User: The target is a DUF6129 domain-containing protein from Alphaproteobacteria.

Target sequence: MSDAAAFDLHRVDTPLIDDPLIDAVMARITADGVGEGAVMGLRKAWPDIHFTYCLDDDIWALEPYREARGFNIYLVTGRYHCLSFTGDIGDATGLVIASLDDGGGA

Starting binder: SEELDEELERLIREAVESYKEELRERYEKAKSEEEIEEEKRQMILLARLALEELFEEYPEAYEIFLRILREIFG

Advisor: Every structure and binding effect discussed here is computed, not measured.

User: The first design changes the binder's leucine 46 to valine, arginine 48 to glutamate, leucine 49 to isoleucine and glutamate 52 to arginine. On the target, Leu46 packs against Leu83, Ser84 and Phe85, Arg48 hydrogen-bonds to Tyr53's backbone, Leu49 touches Thr52 and Val96, and Glu52 pairs with Arg43. True or false: these edits favor predicted binding.

Advisor: False; they strongly disfavor it, and no reliable pose emerges. Arginine may be repelled by the target's Arg43, though any of these second-helix edits could be responsible. The starting binder remains the parent.

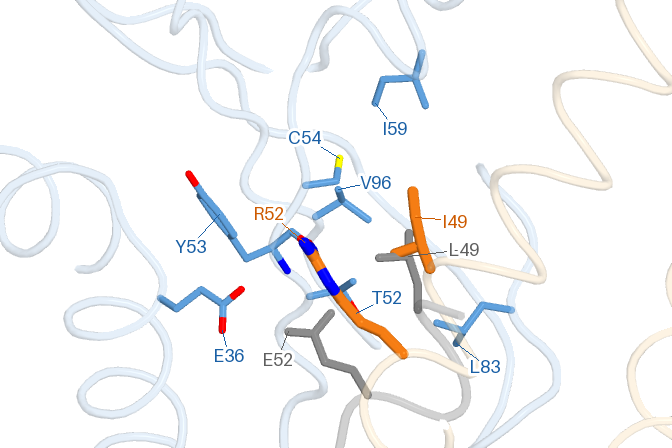
Glutamate 52 to arginine and leucine 49 to isoleucine near target Thr52, Tyr53 and Val96, with old side chains gray, new ones orange and target residues blue. Here and below, any dashes link polar atoms that lie close in one sampled model; the text follows the consensus of the predictions, so the two can differ.

User: Next come leucine 11 to tyrosine, leucine 46 to glutamine, leucine 49 to serine and glutamate 52 to asparagine. Only Leu11 lies outside the interface. Does predicted binding improve over the parent?

Advisor: No, it declines sharply, with no dependable placement. Polar replacements for Leu46 and Leu49 probably suit the target's hydrophobic patch poorly.

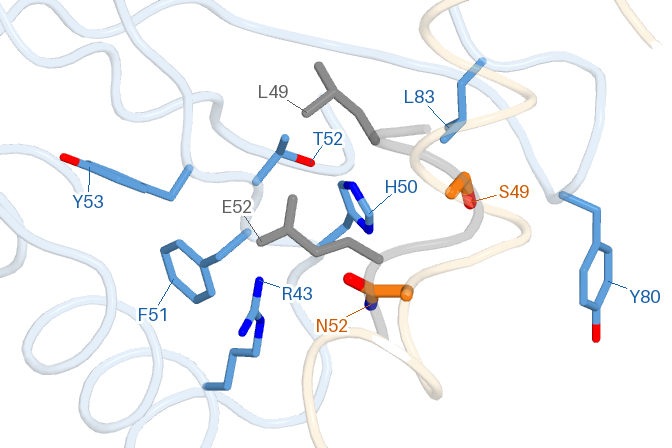
Glutamate 52 to asparagine and leucine 49 to serine near target Arg43, Thr52 and Leu83.

User: Take serine 18 to alanine, arginine 41 to lysine and glutamate 52 to glutamine. Ser18 hydrogen-bonds to the target's His81 backbone, Arg41 has no steady partner, and Glu52 contacts target Arg43, Thr52 and Tyr53. Is this a predicted gain of binding?

Advisor: Yes, it gains, becoming the parent. Ala18 packs on the target's His81 and Lys41 on its Trp60. Gln52 keeps the Tyr53 backbone bond and hydrogen-bonds to Arg43, while the binder's Glu53 loses its salt bridge there. A neutral amide apparently suffices at 52, though the credit is shared.

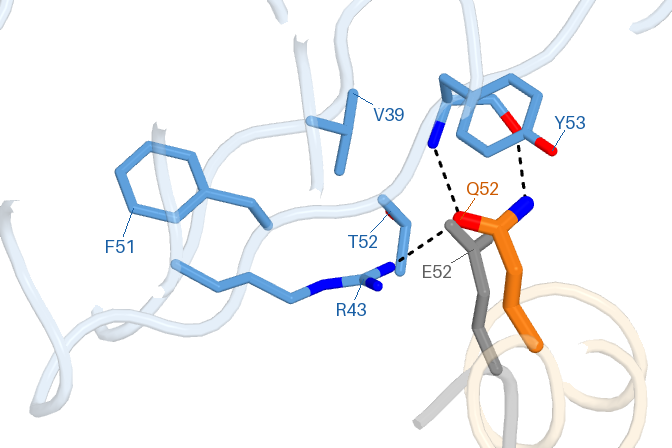
Glutamate 52 to glutamine beside target Arg43, Thr52 and Tyr53.

User: Tyr19 hydrogen-bonds to the backbone of target Tyr80, Cys82 and Leu83, while Ala50 grazes Tyr80 and Leu83. What are tyrosine 19 to histidine and alanine 50 to tyrosine likely to do?

Advisor: They enhance predicted binding and carry forward. His19 keeps the Leu83 backbone bond and packs on Cys82. Tyr50 hydrogen-bonds to the target's His81 and lies against Leu83, plausibly filling space that alanine leaves empty.

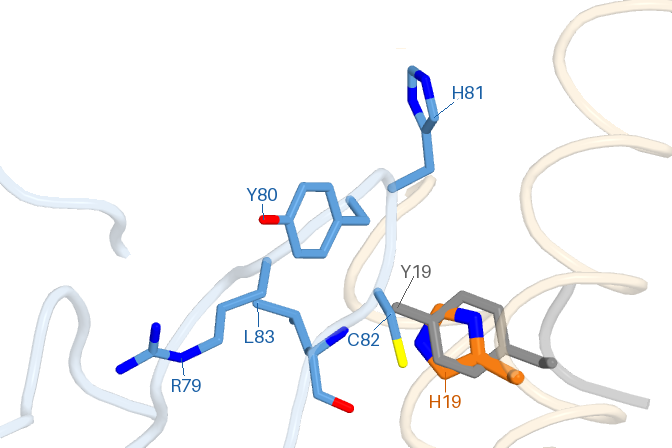
Tyrosine 19 to histidine beside target His81, Cys82 and Leu83.

User: Consider glutamate 6 to arginine, leucine 23 to phenylalanine, glutamate 38 to glycine and glutamate 63 to glycine. Only Glu38 steadily touches the target, at Trp60. True or false: this favors binding.

Advisor: True, as predicted, so this is the new parent. Gly38 only brushes Trp60, the other three still have no steady partner, and the binder's Glu56 loses contact with target Glu36. The contacts don't clearly explain the gain.

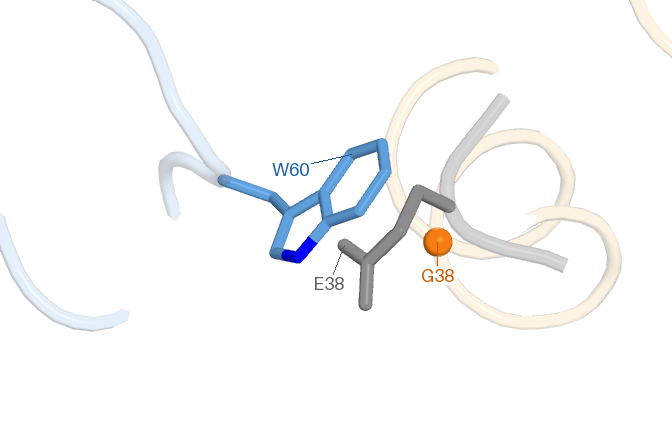
Glutamate 38 to glycine beside target Trp60.

User: Now glutamate 35 to arginine, leucine 46 to valine and leucine 49 to valine. Glu35 has no steady contact; the leucines cover target Leu83, Ser84, Phe85, Thr52 and Val96. Is binding improved?

Advisor: No, predicted binding falls steeply and the pose becomes uncertain. Valine is hydrophobic too, but shorter and less comfortable in a helix, so it may not reach the target's strands.

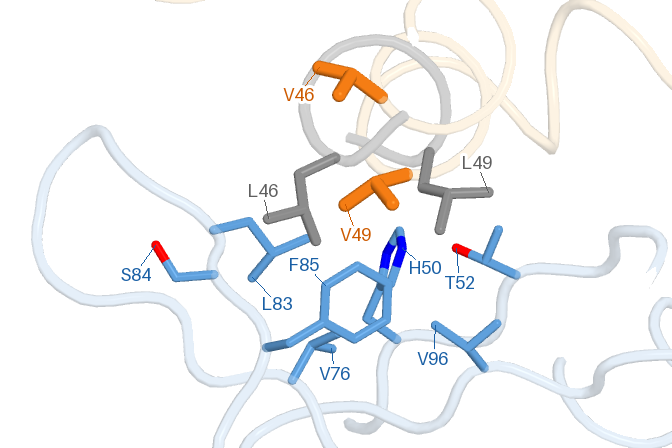
Leucine 49 to valine and leucine 46 to valine near target Thr52, Leu83, Phe85 and Val96.

User: What about alanine 15 to isoleucine, alanine 18 to leucine, leucine 46 to isoleucine and leucine 49 to phenylalanine? Ala18 rests on target His81, Ala15 skims it, and the leucines sit as before. Does this count as a gain?

Advisor: No, it is a large predicted loss, without a trustworthy pose. Smaller, larger and differently branched replacements for the leucines all appear in losing designs, suggesting that shape matters, although neither is edited alone.

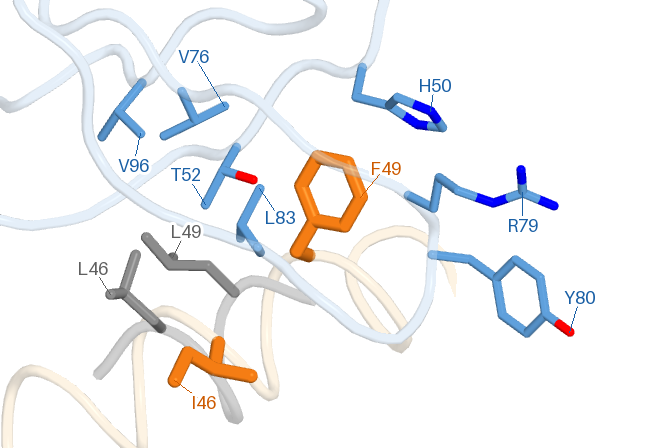
Leucine 49 to phenylalanine and leucine 46 to isoleucine near target Thr52, Leu83 and Val96.

User: Glu14 grazes target His81, Glu35 has no steady partner, and Gln52 bonds to target Arg43 and Tyr53. What should I expect from glutamate 14 to arginine, glutamate 35 to glycine and glutamine 52 to lysine?

Advisor: Greatly diminished binding in the prediction, and no settled pose. Lysine cannot accept a hydrogen bond from the target's Arg43 and, like arginine earlier, would bring a repelling charge.

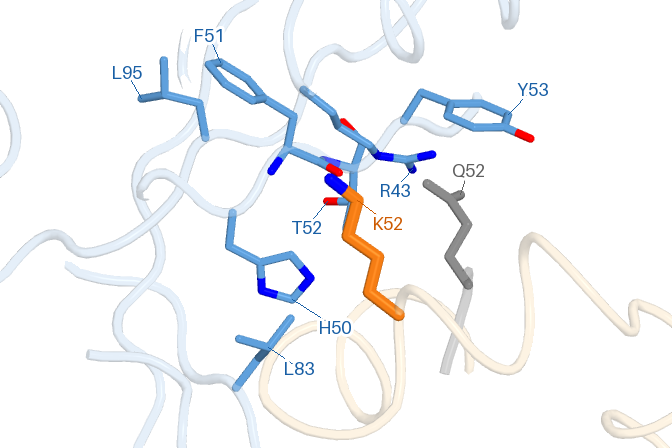
Glutamine 52 to lysine, laid onto the parent's pose, near target Arg43, Thr52 and Tyr53.

User: Try glutamate 39 to phenylalanine, arginine 48 to glutamate and glutamate 53 to alanine. Glu39 brushes target Trp60, Arg48 now forms a salt bridge with target Asp58, and Glu53 packs on target Arg43. True or false: binding is favored.

Advisor: False; it is heavily disfavored in the model. Phe39 still only brushes Trp60, Ala53 hardly reaches Arg43, and Glu48 has no steady contact. Turning the partner of Asp58 into another acid is a likely cost.

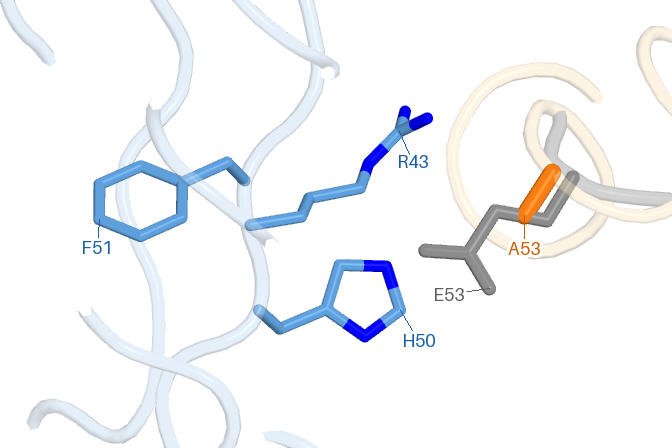
Glutamate 53 to alanine near target Arg43, His50 and Phe51.

User: Another design has glutamate 34 to phenylalanine, glycine 38 to isoleucine, tyrosine 50 to leucine and glutamine 52 to valine. Glu34 and Gly38 skim target Trp60, Tyr50 covers target His81 through Leu83, and Gln52 holds target Arg43 and Tyr53. Has binding improved?

Advisor: No, it is predicted to decline badly, with no credible pose. Valine cannot make glutamine's side-chain hydrogen bonds, and leucine lacks tyrosine's broad ring; either could matter.

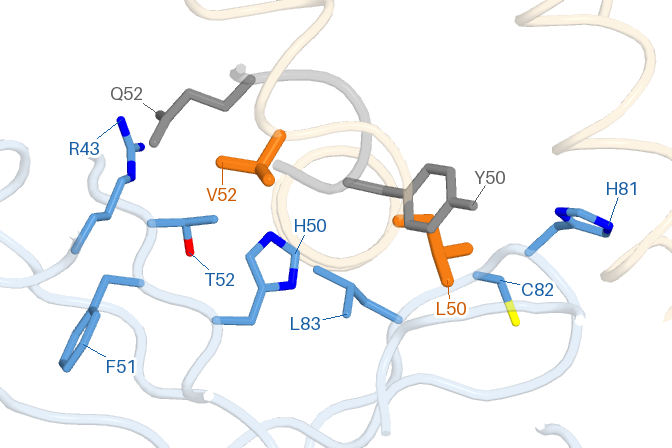
Tyrosine 50 to leucine and glutamine 52 to valine, laid onto the parent's pose, near target Arg43, His81 and Leu83.

User: Suppose we take glutamate 14 to leucine, alanine 15 to valine, glutamate 28 to alanine and methionine 43 to alanine. The first two just reach target His81; the others have no steady contact. Is that a gain-of-binding variant?

Advisor: Yes, a predicted gain, and all four edits enter the parent. Leu14 and Val15 both pack on His81, probably giving its ring a better nonpolar seat. Ala28 and Ala43 stay off the interface. Elsewhere, the binder's Glu22 gains a salt bridge with target Arg79, Glu56 touches target Glu36 again, and Leu46 leaves Ser84.

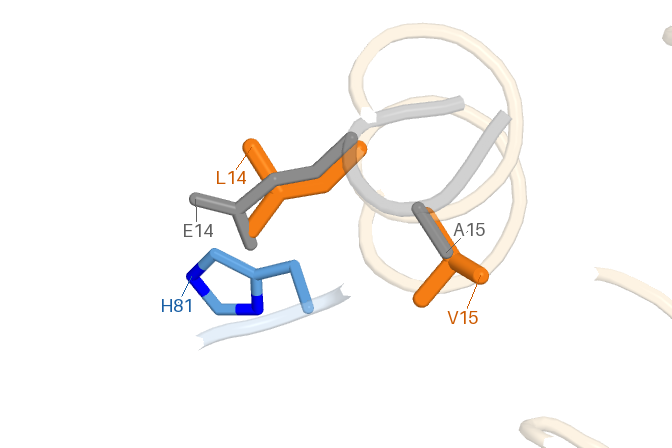
Glutamate 14 to leucine and alanine 15 to valine beside target His81.

User: Glu39 grazes target Trp60, Glu53 leans on target Arg43, and Glu56 pairs with that arginine while sitting near target Glu36, a like charge. What are glutamate 39 to tyrosine, glutamate 53 to glycine and glutamate 56 to tyrosine likely to do?

Advisor: They diminish predicted binding. Tyr39 packs on Trp60 and Tyr56 on the target's Glu36 and Met40, but Gly53 has no steady contact. The new packing seems not to repay losing both acids beside Arg43, and glycine may loosen the helix.

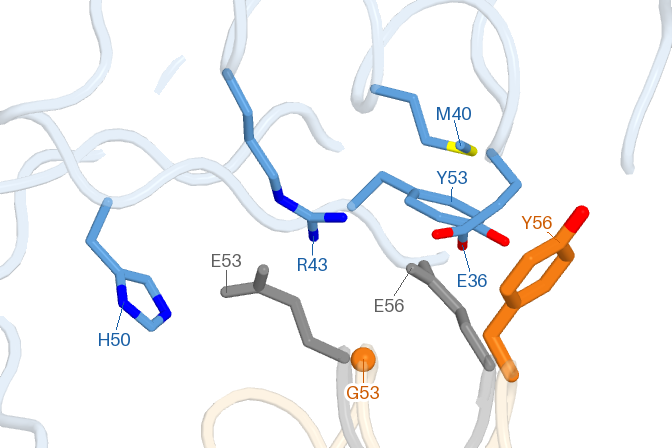
Glutamate 56 to tyrosine and glutamate 53 to glycine near target Glu36, Met40 and Arg43.

User: Now alanine 18 to tyrosine, glycine 38 to methionine and leucine 45 to methionine. Ala18 touches target His81, Gly38 skims target Trp60, and Leu45 nestles among target Cys54, Asp58, Ile59 and Phe85. True or false: these favor binding.

Advisor: False; the prediction disfavors them. Tyr18 still touches His81 and Met38 packs on Trp60, but Met45 misses Cys54 and the Glu22 bridge to target Arg79 disappears. Flexible methionine may fit less snugly than leucine, or tyrosine may displace the first helix.

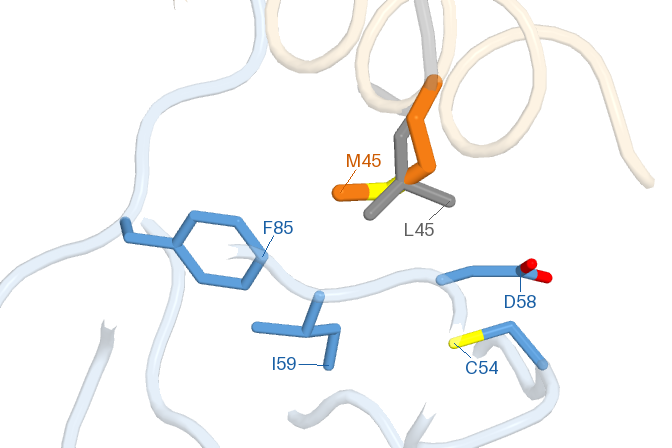
Leucine 45 to methionine among target Cys54, Asp58, Ile59 and Phe85.

User: Consider histidine 19 to tyrosine, leucine 45 to aspartate, tyrosine 50 to glutamine and glutamate 56 to lysine. His19 and Tyr50 grip the target around Cys82, Leu45 lies against its Asp58 and Phe85, and Glu56 pairs with its Arg43. Is binding better?

Advisor: No, predicted binding drops a long way, leaving no convincing pose. Asp45 would put an acid in a largely hydrophobic site beside Asp58, and Lys56 would face positive Arg43. Tyrosine at 19 is compatible with earlier parents, so it is less suspect.

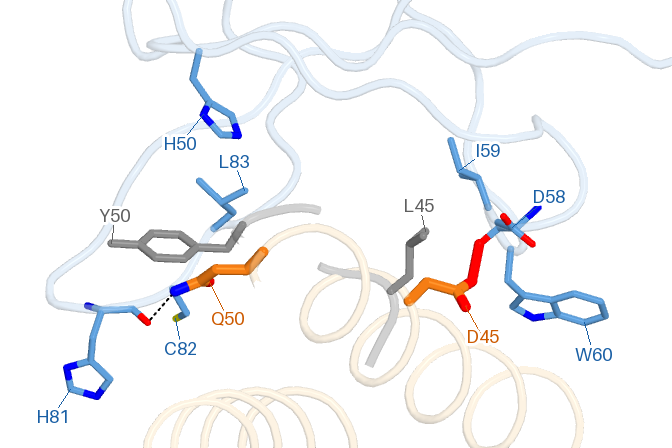
Tyrosine 50 to glutamine and leucine 45 to aspartate near target Asp58, Ile59, His81 and Leu83.

User: Arg48 and Glu56 form salt bridges with target Asp58 and Arg43, respectively. Should arginine 48 to leucine with glutamate 56 to tyrosine be considered a gain?

Advisor: No, the model shows a large loss and cannot place the binder reliably. Neither bridge can form. Tyr56 also appears in a milder loss that retains Arg48, hinting that the arginine matters.

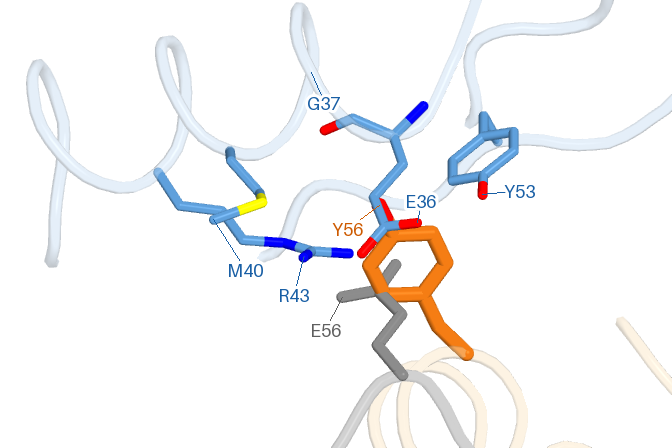
Glutamate 56 to tyrosine, laid onto the parent's pose, near target Glu36, Met40 and Arg43.

User: What are glutamate 35 to tyrosine, leucine 49 to serine and glutamate 53 to tyrosine likely to do? Glu35 brushes target Trp60, Leu49 packs on target Thr52 and Val96, and Glu53 on target Arg43.

Advisor: They greatly diminish predicted binding, and no firm pose appears. Small, polar serine probably leaves Val96 uncovered, though the tyrosines may contribute.

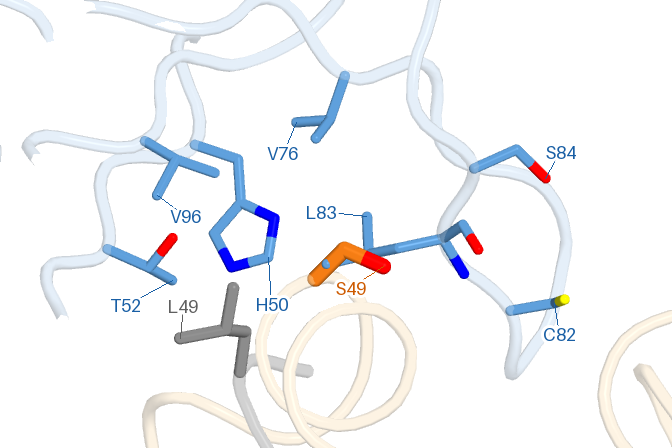
Leucine 49 to serine, laid onto the parent's pose, near target Thr52, Leu83 and Val96.

User: Which design is best overall?

Advisor: The parent that introduces Leu14 and Val15. It has a confidently modelled interface and is predicted to bind far better than the start.

Its sequence: SEELDRELERLIRLVVEAHKEEFRERYAKAKSEEEIEGEKKQAILLARLYLQELFEEYPEAYGIFLRILREIFG

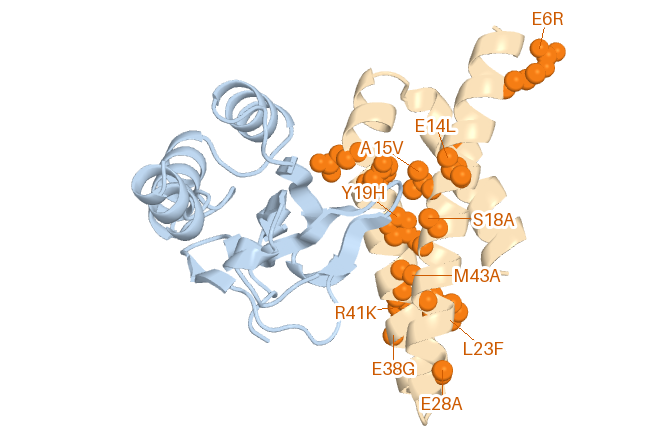
The final complex, target pale blue and binder pale orange, with side chains that differ from the start as orange spheres.

User: What does this target want from a binder?

Advisor: The predictions favor leucines at binder positions 45, 46 and 49, covering the target's Ile59, Phe85, Leu83 and Val96. Around the target's His81 to Leu83, they favor nonpolar Leu14 and Val15, a small Ala18, and the packing and backbone hydrogen bonds of His19 and Tyr50.

Polar partners complete the modelled interface: binder Arg48 for target Asp58, Glu22 for target Arg79, and Gln52, Glu53 and Glu56 around target Arg43.

The predictions disfavor replacing the three leucines, putting positive charge at 52 or 56, and giving up Arg48. Designs adding hydrophobic bulk near the target's Trp60 also fare worse. Since edits always come in groups, these single-position preferences remain inferences.